# Design review: minibinder variants against LAMTOR5

The target was Ragulator complex protein LAMTOR5, from Otophysi.

Target sequence: DNRLHIVASASIMEGALEQHLDDTMKNPAIVGVLCTDAQGHNLGCRGSLSDEHGGVVSVLAKQAASLTKDPTDSPTVCLESDSGNILVRTHGTITLAVHKMAS

Starting minibinder sequence: SEVRIKAGLLGLEVIVDKEGIYYLYIELEPKPEDVPEPLKIFFPENFRIRIWIPTNSLEIAKARLKRAKEIVEKAGEDGIKFSFDNN

A model of the two together, with the target as the first chain:
Amino acid sequence: DNRLHIVASASIMEGALEQHLDDTMKNPAIVGVLCTDAQGHNLGCRGSLSDEHGGVVSVLAKQAASLTKDPTDSPTVCLESDSGNILVRTHGTITLAVHKMAS
Amino acid sequence: SEVRIKAGLLGLEVIVDKEGIYYLYIELEPKPEDVPEPLKIFFPENFRIRIWIPTNSLEIAKARLKRAKEIVEKAGEDGIKFSFDNN
Repeated sequence: DNRLHIVASASIMEGALEQHLDDTMKNPAIVGVLCTDAQGHNLGCRGSLSDEHGGVVSVLAKQAASLTKDPTDSPTVCLESDSGNILVRTHGTITLAVHKMAS
Repeated sequence: SEVRIKAGLLGLEVIVDKEGIYYLYIELEPKPEDVPEPLKIFFPENFRIRIWIPTNSLEIAKARLKRAKEIVEKAGEDGIKFSFDNN
């Protein structure tokens, strides 16, 4: 019965993402993290970043990518202020945003 | 509905890092009145949008610079716009 195997595989994938988010938050300079799909749907988040940021983050990444000839390039977008930065990059169909306090 | 950031151009150039990777580098200053609400909490004022677009080819970087200059010229006083789905 393949249903049990499929459920276990999905749980492992969800756990790996959740562990990655937890590991990212171990850096004391990082106060938020958000992972979205290409449409900006929240795949997981912690701290200062949440569902409401998914659309903005995903569109910033898409708009930056539109300036490139090769869609496999991964632009880095930084929203920079005196109080901190939000860094946005795309990895395949996944967009990752990290909110860091100023150093 | 569509959310836009209008931003003035502060910098547009090709740069290279120590490993020989070329970047189209773009620096923008958003207009405060056009900043989407989800971002205003993080950036009350004086924030920059910095973009690095990598390539191994100087010729590609130059072509991207030329394209970006054309986009800026077409945008005129409104600057470069970012469009967002705000659902």

All structures and binding effects were computed, not measured, and would need confirming by experiment.

## 1. R50→K

This design was predicted to bind more tightly than the start and became the incumbent. In binder strand 3, both residues made a backbone hydrogen bond with target C78 and a salt bridge with target E80. Binder R64 lost its hydrogen bond to target T68, so the contacts did not explain the gain.

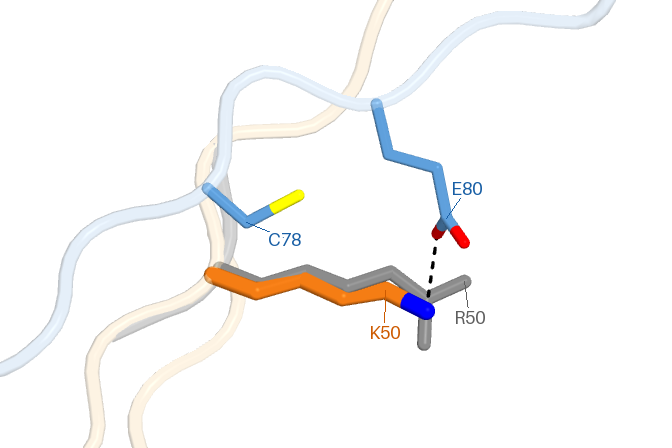
R50→K beside target C78 and E80, with the old side chain gray, the new one orange and target residues blue. Only one of the repeated predictions is pictured each time, with dashes for its possible hydrogen bonds; the text goes by what most predictions agree on, which may be fewer bonds.

## 2. P38→D and N46→M

Together these were predicted to impair binding, and both were dropped. In helix 1, aspartate kept proline's contact with target V56 but lost the backbone hydrogen bond to target H53. The loop methionine reached target L79, while binder F43 and F47 lost contact with it. Either the missing bond or the disturbed aromatic packing could have been responsible.

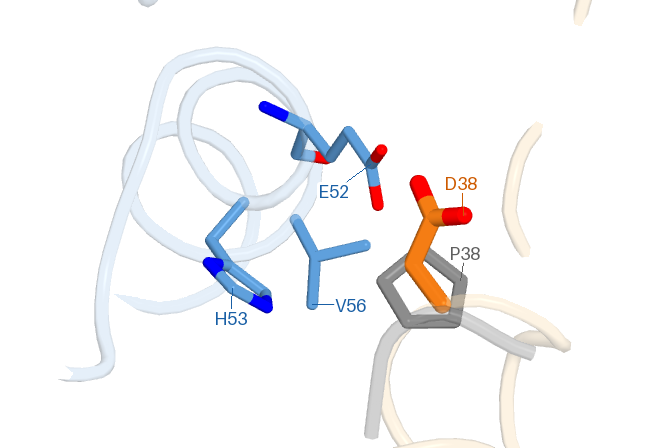
P38→D with target E52, H53 and V56.

## 3. F47→Y and N86→M

Predicted binding was essentially unchanged, so the incumbent stood. Both positions lay in loops. Tyrosine rested against target L79 as phenylalanine had, suggesting room for the hydroxyl, and neither residue at 86 held a steady target contact. Binder L39 lost its contact with target L79.

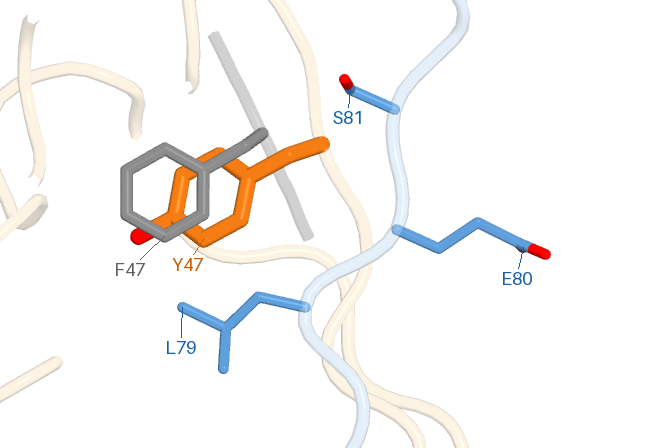
F47→Y with target L79, E80 and S81.

## 4. P36→F

This loop substitution was predicted to bind about as tightly as the incumbent and was not kept. Both hydrophobic rings lay against target V56. Elsewhere, binder I5 reached target V59 and binder E45 hydrogen-bonded to target S83, while binder L39 left target L79, with no net benefit.

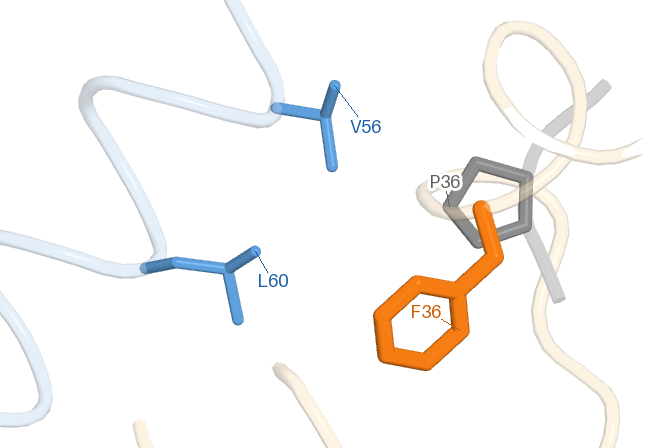
P36→F with target V56 and L60.

## 5. K50→E and R64→E

The paired charge reversals left predicted binding about level, and neither was retained. Binder E50 kept the backbone bond to target C78 but faced target E80 with a like charge, and binder R48 took over the salt bridge. In helix 2, binder position 64 exchanged a salt bridge with target D73 for a hydrogen bond to the target K69 backbone. Binder I51 and W52 lost packing along the target strand, while binder R67 gained hydrogen bonds to the target backbone. These gains and losses may have cancelled.

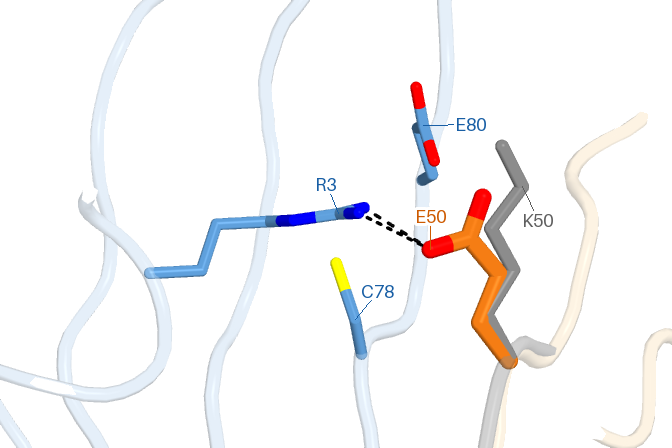
K50→E with target R3, C78 and E80.

## 6. N86→L

No appreciable change in binding was predicted, and the incumbent remained. Asparagine had no steady contact, and leucine only grazed target V56. As in design 3, this position near the binder's end seemed too peripheral for a hydrophobic side chain to help.

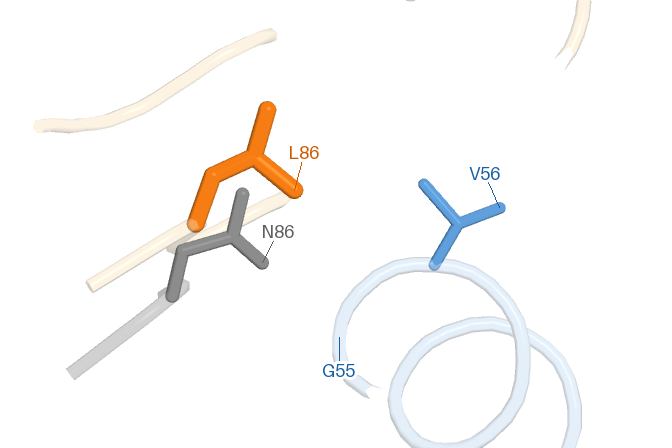
N86→L with target G55 and V56.

## 7. R48→Q

Glutamine was predicted to neither improve nor impair binding and was set aside. This strand 3 position bonded to target E80 backbone to backbone before and after, which probably explained why the side chain mattered little.

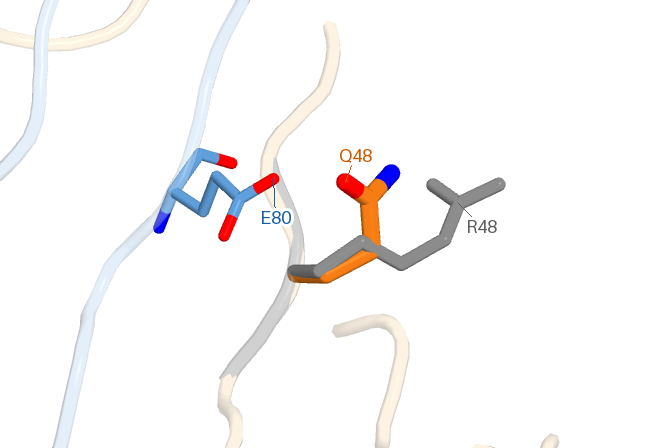
R48→Q with target E80.

## 8. P38→S and R67→W

The pair was predicted to improve binding and joined K50 in the incumbent. In helix 2, arginine had sat near the like charge of target K69, whereas tryptophan lay against target T68 and K69. Replacing repulsion with packing was a plausible benefit, though it was never tested alone.

Serine lost proline's backbone bond to target H53 and only brushed target H53 and V56, so that bond appeared dispensable. Binder E45 gained hydrogen bonds to target S81 and S83, while binder I53 lost target L67 and binder R64 lost its salt bridge with target D73.

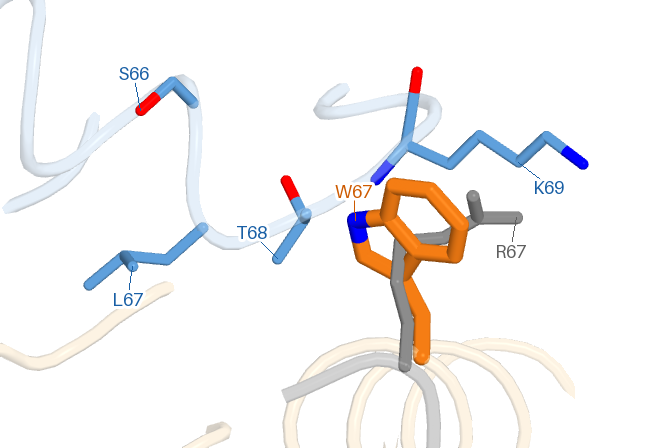
R67→W with target S66, L67, T68 and K69.

## 9. K81→E

Reversing this strand 4 charge made little difference to predicted binding, so lysine stayed. Either residue only skimmed target Q63, probably too lightly for charge to count. Binder E45 lost its hydrogen bond to target S81 at no evident cost.

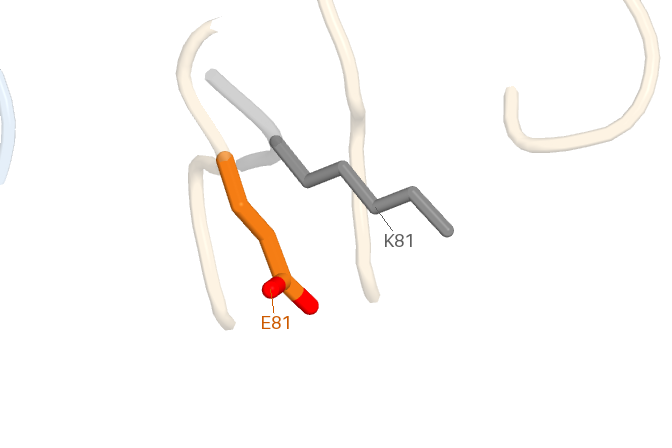
K81→E, with no target residue close enough to draw.

## 10. D85→E

The design was predicted to bind much like the incumbent and was not adopted. The longer side chain preserved both the negative charge and this loop position's marginal contact with target V59.

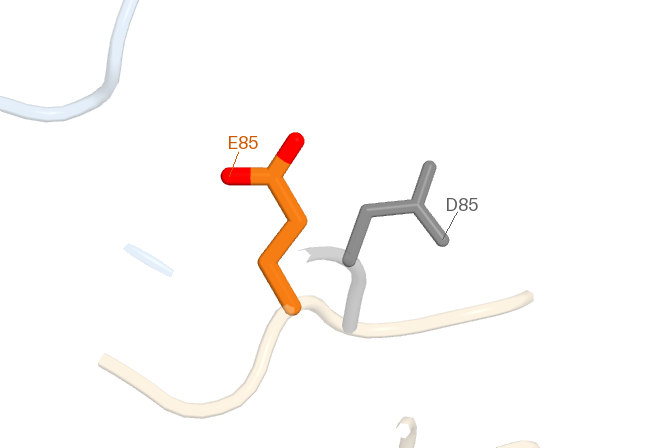
D85→E, with no target residue within drawing range.

## 11. I26→V

Predicted binding held steady, and isoleucine was retained. Shortening this strand 2 side chain reduced its packing against target L67 to a glancing touch. Binder I53 and P54 picked up target T72 and S74, respectively, while other contacts with that target loop lapsed. The lost packing was apparently minor or compensated.

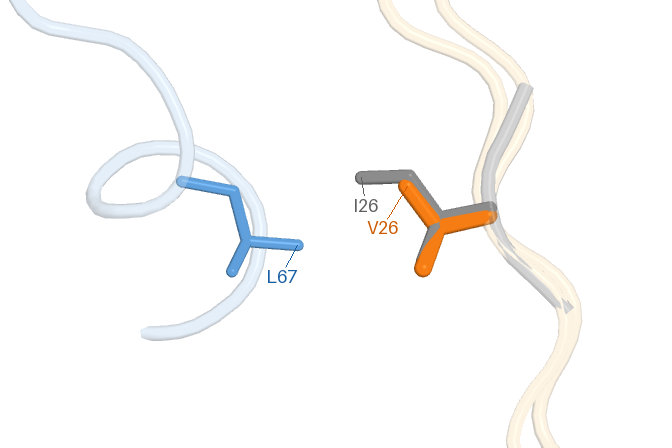
I26→V with target L67.

## 12. L39→M

With methionine, the design was predicted to bind more weakly and was rejected. From helix 1, leucine had spanned target V56 and L79, linking a helix and a strand, but methionine kept only V56. Branched leucine may have fitted this hydrophobic patch better. However, designs 3 and 4 lost the same L79 contact without a net penalty, so that loss was an incomplete explanation.

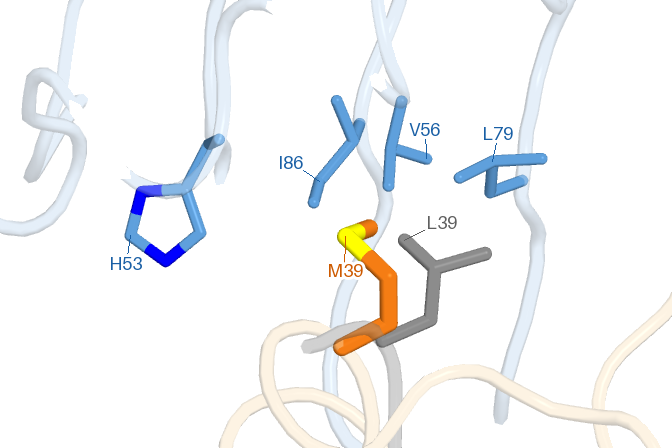
L39→M with target H53, V56, L79 and I86.

## 13. N46→G and F84→N

These loop substitutions were predicted to improve binding greatly, and both entered the incumbent. Glycine, like the asparagine before it, made only faint contact with target S81. At binder position 84, phenylalanine had covered target V56 and V59, while asparagine kept only V59. Binder V3 now settled against target G55, V56 and V59.

Removing the bulky ring may have admitted V3, and glycine may have eased the loop's conformation. Neither substitution was tried alone, so the credit could not be divided.

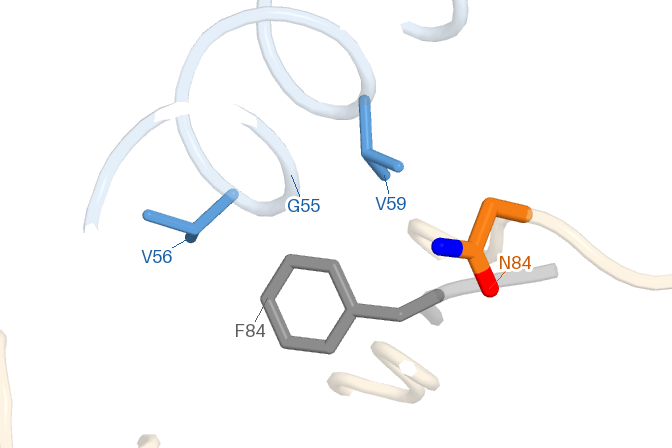
F84→N with target G55, V56 and V59.

## 14. F47→R and K50→E

This design was predicted to bind far more weakly and was discarded. Arginine kept the loop's contact with target L79 and added hydrogen bonds to target S81 and the L79 and G84 backbones. Glutamate again replaced the salt bridge to target E80 with like-charge proximity. Binder F42 shifted from target S48 and H99 toward V56, V57 and L79, and binder L39 lost target L79.

Placing a charge beside a hydrophobic patch may have cost more than the new bonds repaid. Repulsion could also have contributed, although K50→E had been tolerated in design 5, where binder R48 supplied a replacement salt bridge.

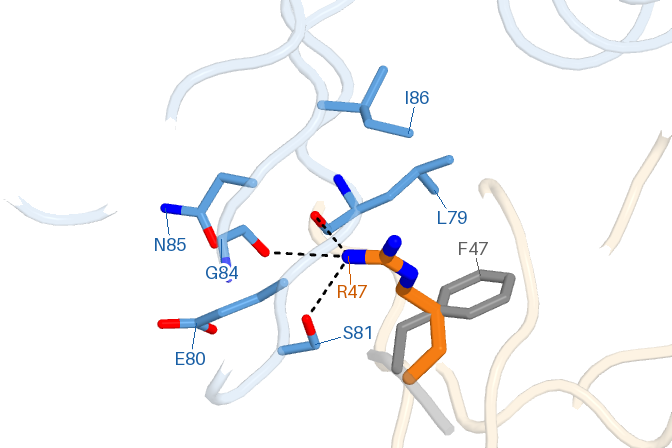
F47→R with target L79, E80, S81, G84, N85 and I86.

## 15. V3→W and F42→H

The combination was predicted to impair binding, leaving the incumbent in place. Tryptophan kept the loop valine's contacts with target G55, V56 and V59, although binder N84 lost V59. In helix 1, histidine hydrogen-bonded to target H53 and the S48 backbone but gave up target L49 and I86. Binder R64 also lost its salt bridge with target D73. A polar ring in a partly hydrophobic site, crowding by tryptophan, or both could have been the cause.

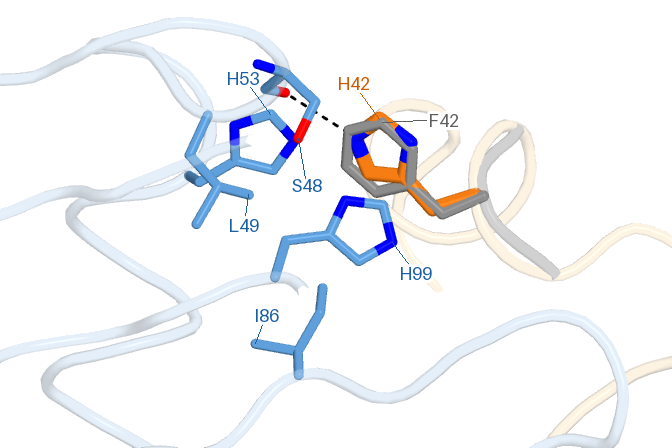
F42→H with target S48, L49, H53, I86 and H99.

## 16. F42→L

Leucine was predicted to leave binding about the same and was not carried forward. It retained target H53 and H99 but no longer reached target S48, L49 or I86, while binder F43 gained target N85. This suggested that hydrophobic character mattered more here than the ring's full reach.

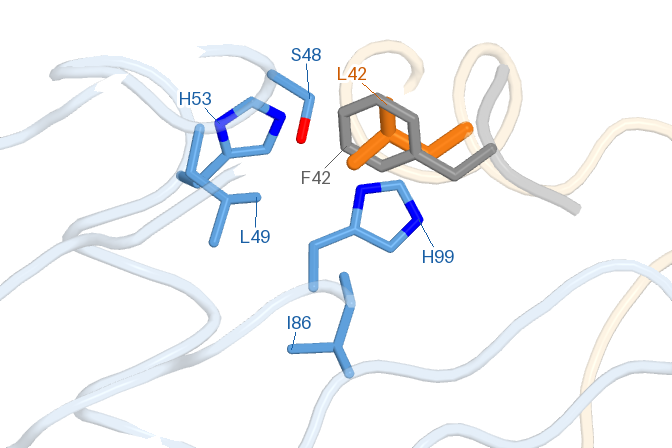
F42→L with target S48, L49, H53, I86 and H99.

## Overall assessment

Design 13 was the best overall and was predicted to bind far more tightly than the start. It carried P38→S, N46→G, R50→K, R67→W and F84→N.

Final sequence: SEVRIKAGLLGLEVIVDKEGIYYLYIELEPKPEDVPESLKIFFPEGFRIKIWIPTNSLEIAKARLKWAKEIVEKAGEDGIKFSNDNN

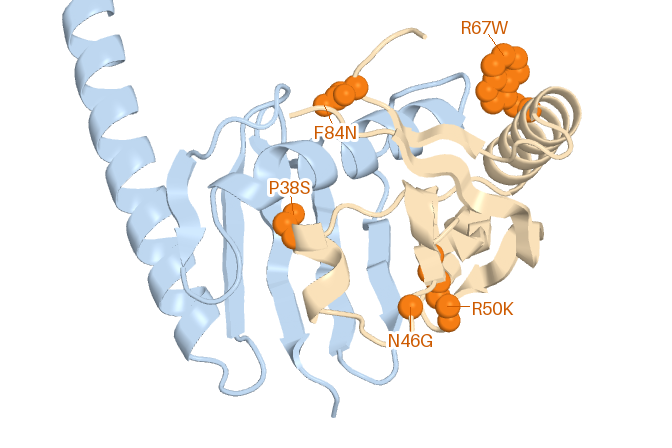
The final complex, with the target pale blue, the binder pale orange and side chains that differ from the start as orange spheres.

The predictions favored a binder whose strand 3 paired with target E80, C78 and T76 through the backbones of positions 48, 50 and 52, with lysine at 50 facing target E80. Around that strand, they favored hydrophobic side chains: binder L39, F43, F47 and I49 on target L79, phenylalanine or leucine at 42 against target H53 and H99, and binder V3 on target G55, V56 and V59. Binder W67, against target T68 and K69, was favored together with S38, as was binder N84 together with G46.

The predictions argued against methionine at binder position 39 and against the pairs D38 with M46, W3 with H42, and especially R47 with E50, each of which disturbed hydrophobic packing around target L79 or I86. Substitutions at the peripheral binder positions 81, 85 and 86 offered no predicted gain.